# Editing a nanobody against TusA

The target is TusA, a small sulfur-carrier protein, here from the Moraxellaceae. The site on it is a helical surface and the loop that leads into it, with hydrophobic side chains set among charged ones. The binder is a nanobody of 122 residues. Every effect described here rests on a computer's assessment of a predicted complex, so neither structures nor outcomes have been measured.

Target sequence: MSQNTEQADKQTYEQTPNHTLDTKGLICPEPVMLLHKTIRKAAGGECIEVLATDPATTRDIPNFCRHLGHTLSLEQTLEDGSYRYLIIKKN

Starting nanobody: QVQLVESGGGSVQPGESLRLSCQASGRVSNLAIMAWYRQAPGKQRELVARIFILGSIKYGDSAWGRFTISRDNTRNTVYLQMTSLNVEDTAVYYCNGEEFDFGEEFEYYEYWGRGTQVTVSS

The predicted pose of the binder on its target:
């Protein structure tokens, strides 16, 4: 395989978001408030994409997932300095 | 139970302005989020603007640069100032309110007004 395996495998296995929650410009506790609502509306196993600019989300979103039992499958800082998270709702 | 009552709708000509109001009444003194949505005939309801109790604001694409949301927390009232109205703004405008309860289990409550008609026509 010419297989850019690390990047291709990672991109190939990333679940496509079922929901996108855009919280750019919002500040603590607003992103997590909205995330609670989005998670409640989602079905188990669905993927929620969260976009954020508040650095507090780098603490708050992992804590949210740990406390509620959801999987944080991706946490990244984008080139413009914003944050992107993928959350898989527990079954 | 919370009731949301919209007012201020009506018919205007293109280029004119209109101010919508929505007052919340009932047991809830402070809704965490208040918002305006709109629905034109044959289209899905869409977010126009959302304002949080601490003042953060998110605008929908349709509001870009022309609409301003504000709230008066002492009156449990949200306003939508609409300027430079055009025919594509013709819709029923709905007030929305959300209450979040972070007790032992997370609960949230959502309230909708009955809507107010805005018609922009020459």
């Amino acid at each position: 395989m010419s297989q850019n395996t690390e990047q291709a495998d990672k991109q190939t296995y990333e679940q496509t978001p079922n929901h996108t929650l855009d919280t750019k410009g919002l500040i603590c506790p607003e992103p997590v408030m909205l995330l609670h609502k989005t998670i409640r509306k989602a079905a188990g196993g669905e993927c929620i994409e969260v976009l954020a600019t508040d650095p507090a989300t780098t603490r708050d979103i992992p804590n949210f997932c740990r406390h509620l039992g959801h999987t944080l499958s991706l946490e990244q800082t984008l080139e413009d300095g914003s944050y992107r998270y993928l959350i898989i709702k527990k079954n | 139970q919370v009731q949301l009552v919209e007012s201020g709708g009506g018919s205007v000509q293109p280029g004119e302005s209109l101010r919508l109001s929505c007052q919340a009444s009932g047991r809830v003194s402070n809704l965490a989020i208040m918002a305006w949505y709109r629905q034109a005939p044959g289209k899905q309801r869409e977010l126009v603007a959302r304002i949080f109790i601490l003042g953060s604001i998110k605008y929908g694409d349709s509001a870009w640069g022309r609409f301003t949301i504000s709230r008066d927390n002492t009156r449990n009232t949200v306003y939508l100032q609409m300027t430079s109205l055009n025919v594509e703004d013709t819709a029923v405008y709905y007030c929305n309110g959300e209450e979040f309860d972070f007790g032992e289990e997370f609960e949230y409550y959502e309230y909708w007004g009955r809507g107010t008609q805005v018609t922009v026509s020459s």

Residues are numbered sequentially along each chain, without an antibody numbering scheme. In the starting model, the binder's CDR2 loop meets the target's D22, K24, L26, E30 and L34, while CDR3 lies along the target's M33, H36, K37 and R40. Each variant is made from the best design so far, the incumbent, and compared with it. Edits are always to the binder.

## CDR2 beside the target's E30

With L54D, the predicted affinity of the binder for the target falls steeply. The original leucine only grazes the target's E30, and the aspartate variant has no reliable pose from which to read contacts. A likely cause is repulsion, since the edit puts one negative charge near another. The starting design remains the incumbent.

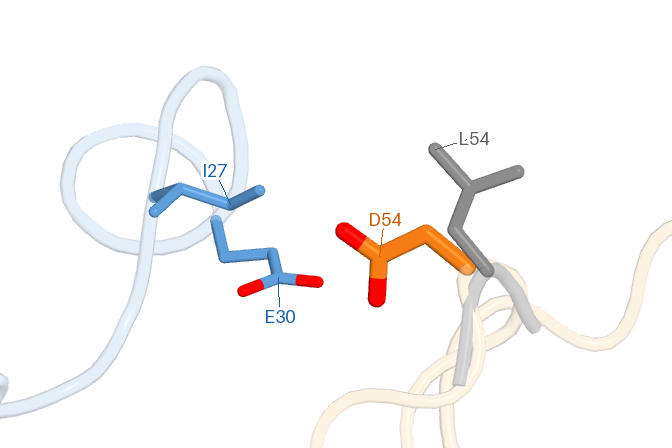
L54D, laid onto the earlier design's pose near the target's I27 and E30, with the old side chain gray, the new one orange and target residues blue. These views use one predicted model apiece and draw its polar contacts as dashes; some don't hold up in repeat predictions, and the text doesn't count them.

When L54I is modeled, the complex is essentially unaffected. Isoleucine packs against the target's E30 more fully than leucine does. Elsewhere, the binder's Y108 gains a backbone hydrogen bond to the target's R40, while F106 stops packing against that arginine. Exchanging similar hydrophobic side chains seems to matter little here, and the edit is not kept.

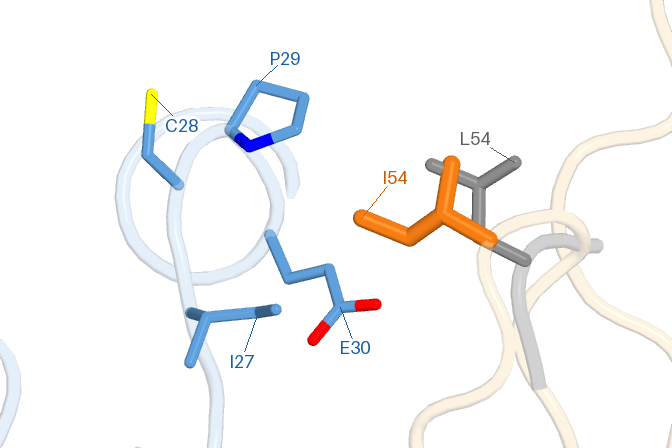
L54I beside the target's I27, C28, P29 and E30.

Together, F52L and Y108E seem to diminish predicted affinity greatly. In the incumbent, F52 rests on the target's L26, E30 and L34, and Y108 in CDR3 lies against K37. The variant cannot be placed with confidence. Glutamate might be expected to suit a lysine, but both edits remove an aromatic packing surface, and either could be responsible. Both are dropped.

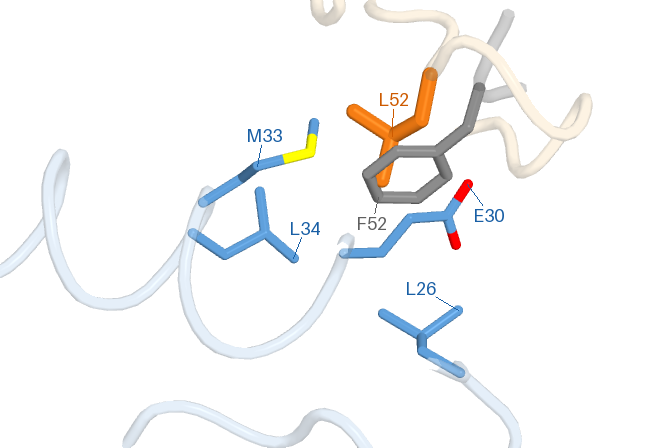
F52L with the target's L26, E30, M33 and L34.

It would seem that F52V alone leaves predicted affinity far lower. The model again finds no dependable pose, this time with only position 52 changed. Valine is hydrophobic but short, and probably cannot span the target's L26, E30 and L34 as the phenyl ring does. F52 stays.

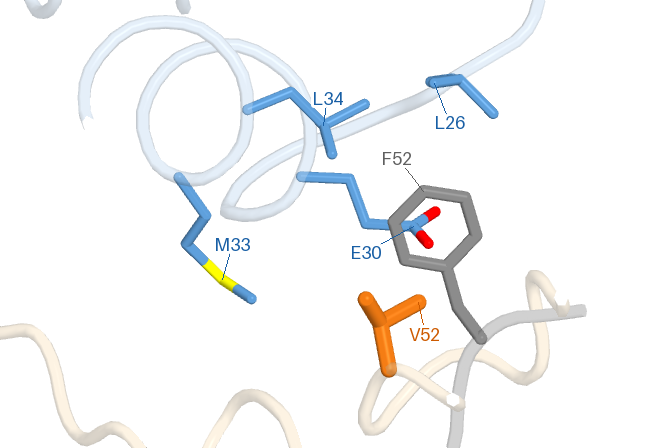
F52V with the target's L26, E30, M33 and L34.

## CDR3 over the target's M33 and H36

With F102Y, the computed affinity falls. The phenylalanine packs against the target's M33 and H36, whereas the tyrosine variant's position on the target is uncertain. The only addition is a hydroxyl, which suggests that this spot has little room for a polar group or no partner for it. The edit is discarded.

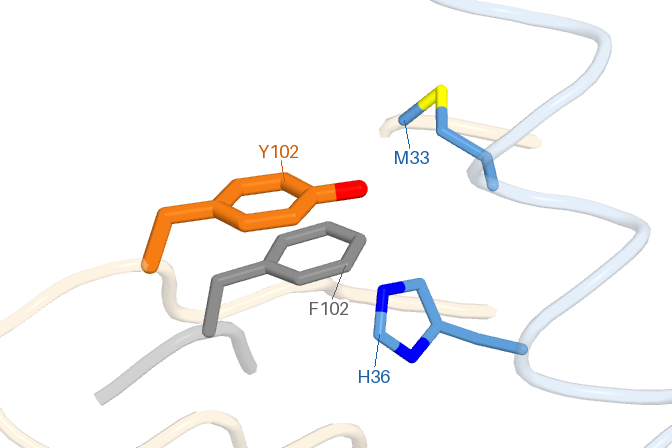
F102Y near the target's M33 and H36.

When F102I and E107Y are modeled together, the complex is strongly destabilized. The first edit replaces the ring lying on the target's M33 and H36, and the second removes an acid that just reaches R40. No trustworthy pose emerges. Poorer packing and a lost charge attraction are both plausible, but the pair does not separate them. The starting design is still the incumbent.

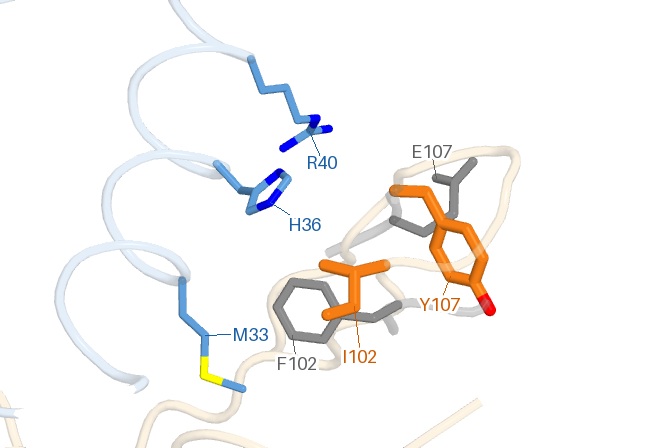
F102I and E107Y with the target's M33, H36 and R40.

## The I27 loop and the R40 end of the site

The pair L54R and Y108S seems to enhance predicted affinity. Where leucine only brushed the target's E30, R54 lays its long side chain against I27, and its positive charge should suit the acidic neighbor. S108 gives up the tyrosine's packing on K37 and instead hydrogen bonds to the target's H36 and R40.

The rest of the interface adjusts too. The binder's A32 and F52 pick up the target's M33, and R50 picks up L34, while F102 leaves H36 and F106 leaves K37 and R40. The gain belongs to the two edits jointly, and this variant becomes the incumbent.

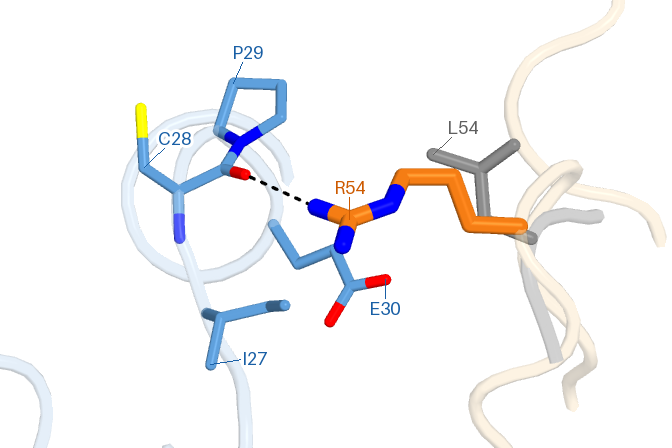
L54R beside the target's I27, C28, P29 and E30.

It would seem that R54G leaves computed affinity lower. Glycine has no side chain to rest on the target's I27 and makes no lasting contact. The binder's K58 also loses its packing on L26, although F106 gains a backbone hydrogen bond to H36. The arginine appears to contribute something of its own, though glycine may also loosen the loop. R54 is retained.

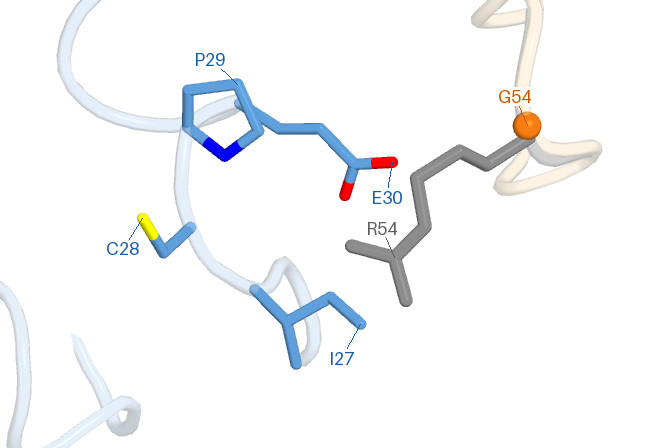
R54G beside the target's I27, C28, P29 and E30.

With R54Y, the predicted affinity drops sharply. The arginine's packing on the target's I27 gives way to a complex that the model cannot settle. Bulk alone is evidently not enough: a rigid, uncharged ring may fit poorly where a flexible, positive chain can adapt. The incumbent stands.

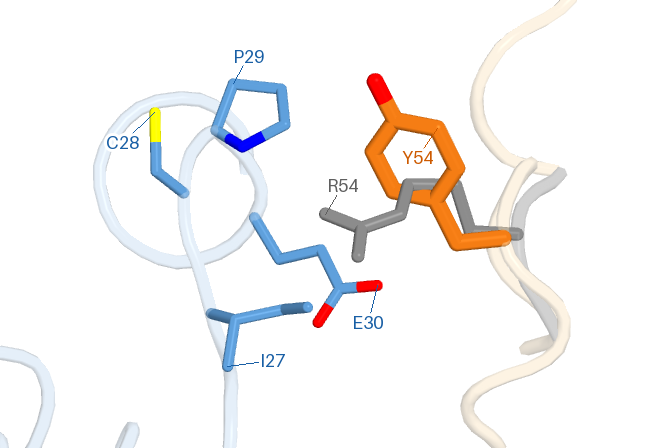
R54Y beside the target's I27, C28, P29 and E30.

## CDR3 along the target's helices

When E98D and F100L are modeled together, the complex is greatly destabilized. In the incumbent, E98 packs against the target's K37 and forms salt bridges with K37 and R40, while F100 covers M33 and H36. The variant yields no credible pose. Each edit preserves charge or hydrophobicity but shrinks the side chain, so lost reach is a reasonable guess for either. Neither is kept.

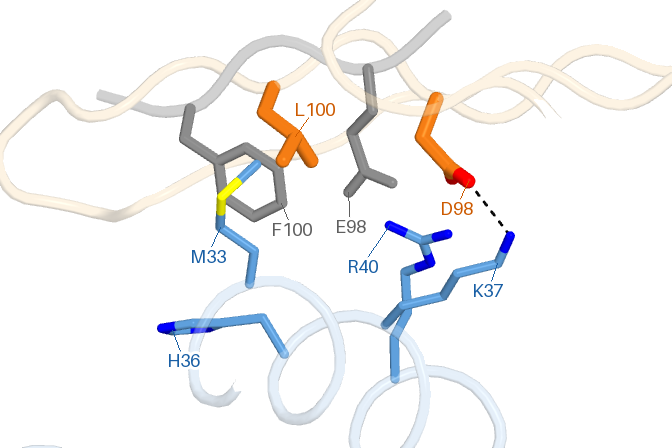
E98D and F100L with the target's M33, H36, K37 and R40.

Combining F52I in CDR2 with F106M seems to diminish predicted affinity severely. Beforehand, F52 contacts the target's L26, E30, M33 and L34, and F106 contacts H36, H67 and L68. Afterward, the binding geometry is unresolved. Given the result with valine, losing the ring at 52 could be enough to explain this, so little can be concluded about methionine at 106. The pair is set aside.

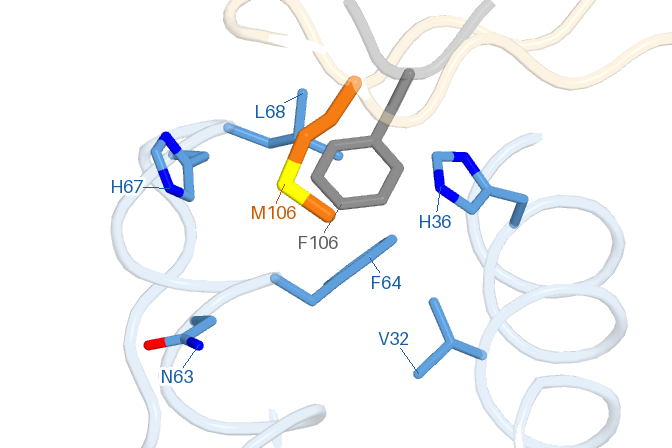
F106M among the target's V32, H36, N63, F64, H67 and L68.

It would seem that E105D leaves predicted affinity about where it was. The glutamate has no persistent target contact, and the aspartate only skims H67 and L68. The binder's E104 and F106 gain backbone hydrogen bonds to the target's H67 and H36 respectively, while R54 loses its packing on I27. Position 105 appears peripheral, and the incumbent keeps E105.

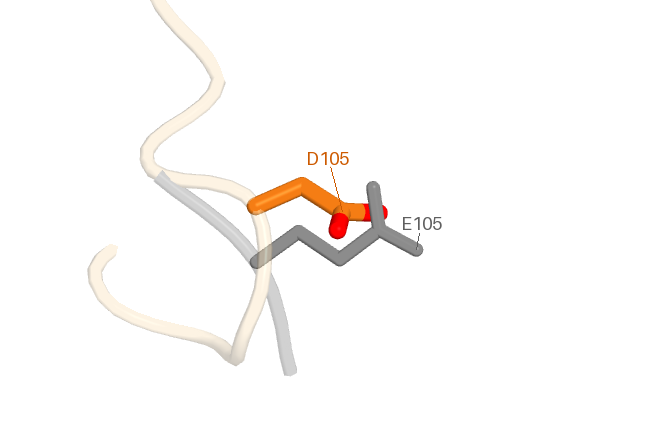
E105D, with no target residue close enough to be drawn.

With F106I, the computed affinity rises substantially. Phenylalanine lies against the target's H36, H67 and L68, whereas isoleucine keeps H36 and trades the others for F64. The compact, branched side chain probably fits against this hydrophobic part of the target in a way the flat ring cannot. A smaller residue can therefore be the better fit, and this variant is the new incumbent.

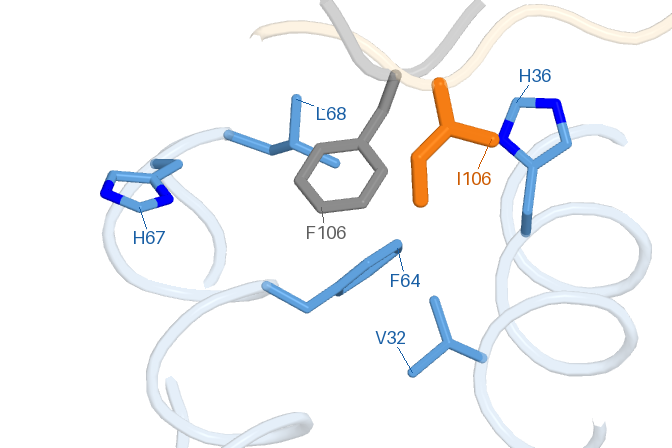
F106I among the target's V32, H36, F64, H67 and L68.

When F102E is modeled, the complex is heavily destabilized. F102 now rests on the target's P29 and M33, and glutamate holds on to neither. The binder's I106 also loses F64, and S108 loses its hydrogen bond to H36. A charge is a poor match for proline and methionine, and the wider losses suggest that the phenyl ring helps seat the rest of CDR3. F102 stays.

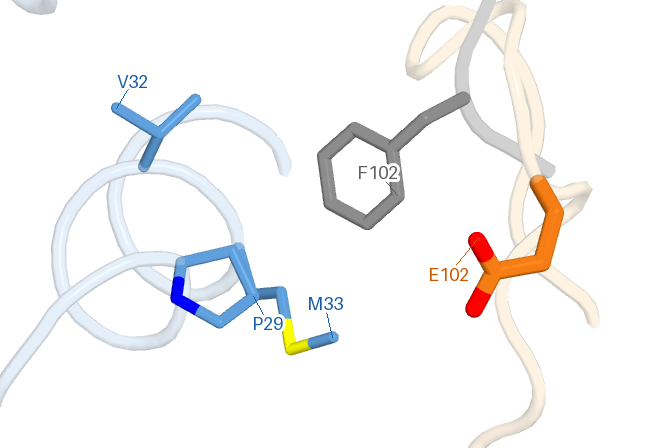
F102E near the target's P29, V32 and M33.

F100Y with S108A seems to diminish predicted affinity by a wide margin. F100 packs on the target's M33, H36 and K37; tyrosine retains only M33, adding a hydrogen bond to its backbone. Alanine lacks the hydroxyl with which S108 bonds to H36 and R40, and is left in faint contact with them. Both edits thin the contacts around H36, so either may contribute, and the new hydrogen bond does not appear to compensate. The incumbent is unchanged.

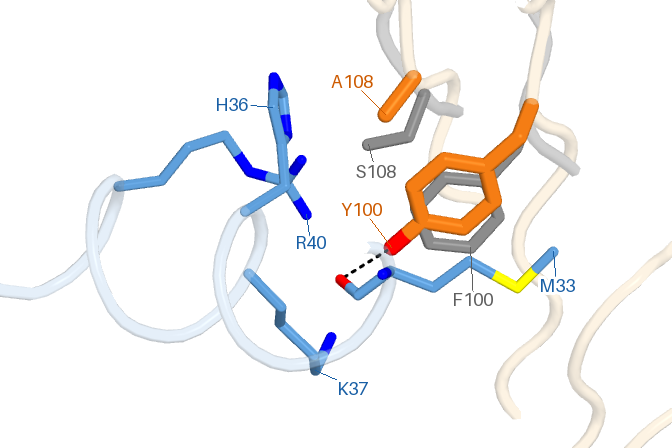
F100Y and S108A with the target's M33, H36, K37 and R40.

## CDR2 beside the target's L34 and K37

It would seem that R50L leaves predicted affinity higher. The arginine packs on the target's L34 but holds a positive charge close to K37. Leucine makes only light contact with L34, so the benefit probably comes from relieving repulsion rather than from packing. The binder's K58 also moves its hydrogen bond from the backbone of the target's K24 to that of D22. This variant takes over as the incumbent.

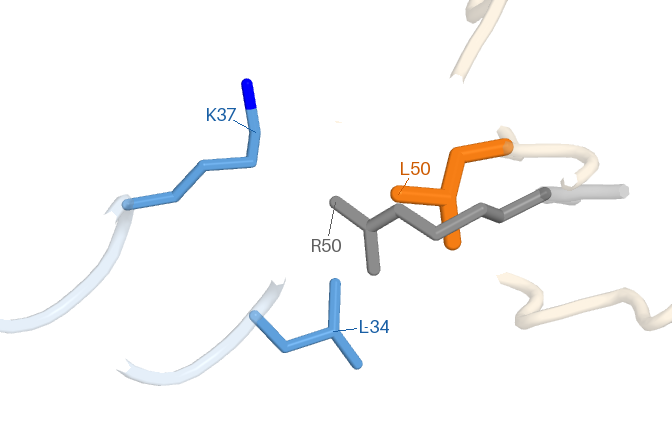
R50L near the target's L34 and K37.

With F52M, the modeled affinity falls a long way. Methionine touches the same target residues as phenylalanine, namely L26, E30, M33 and L34, so those contacts alone do not explain the drop. Elsewhere, the binder's I33, Y37 and L50 gain packing on the target's K37, but K58 loses L26, I106 loses F64 and S108 loses its bond to H36. The rigid ring may set the orientation of the whole binder in a way that aliphatic side chains do not. The edit is not kept.

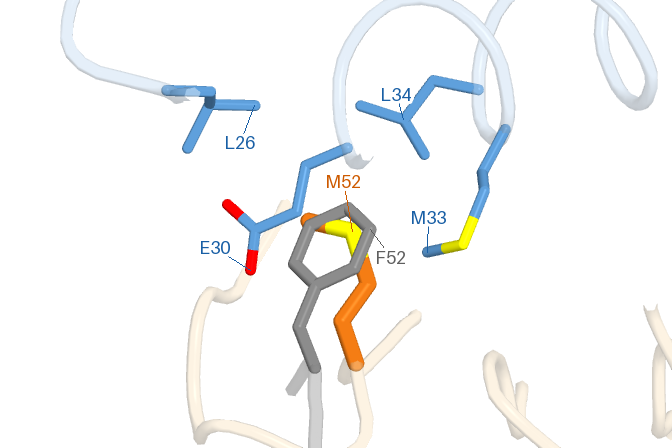
F52M with the target's L26, E30, M33 and L34.

## The resulting interface

The best design overall carries R50L, L54R, F106I and Y108S. Its predicted binding is far stronger than that of the starting nanobody, and its interface is modeled with confidence.

Final nanobody: QVQLVESGGGSVQPGESLRLSCQASGRVSNLAIMAWYRQAPGKQRELVALIFIRGSIKYGDSAWGRFTISRDNTRNTVYLQMTSLNVEDTAVYYCNGEEFDFGEEIESYEYWGRGTQVTVSS

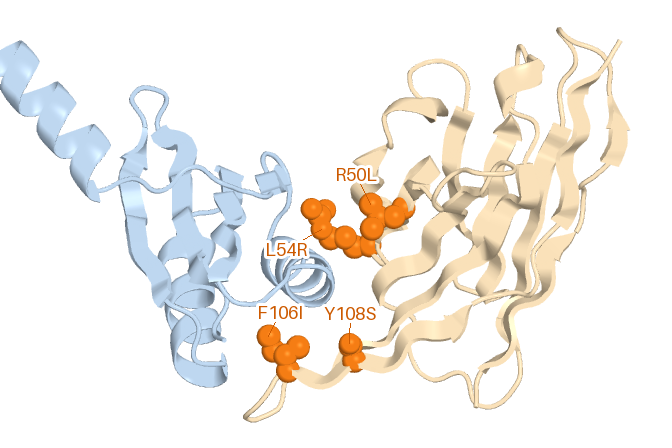
The whole final complex, with the target pale blue, the binder pale orange and the side chains that differ from the start as orange spheres.

## What this target wants from a binder

The predictions favor a hydrophobic center built around the target's M33, which the binder's A32, I33, F52, F100 and F102 all contact. Phenylalanine is preferred at 52, where it also covers L26, E30 and L34, and at 102, against P29. The same probably holds at 100, although that position is only changed alongside others. At 106, the models prefer a compact isoleucine that reaches the target's H36 and F64.

Around this center, they favor complementary polar groups. In the final model, the binder's R54 packs on I27 and forms a salt bridge with E30, which also hydrogen bonds to S56, while K58 holds L26 and the backbone of D22. The target's K37 and R40 pair with the binder's E98 and E110. A small hydroxyl at 108 bonds to H36 and R40, though its benefit is never isolated.

The predictions argue against like charges facing each other, whether an acid at 54 near the target's E30 or an arginine at 50 near K37. They also disfavor glycine or tyrosine at 54, a polar or charged group at 102, and aliphatic replacements for the ring at 52, even one that touches the same target residues.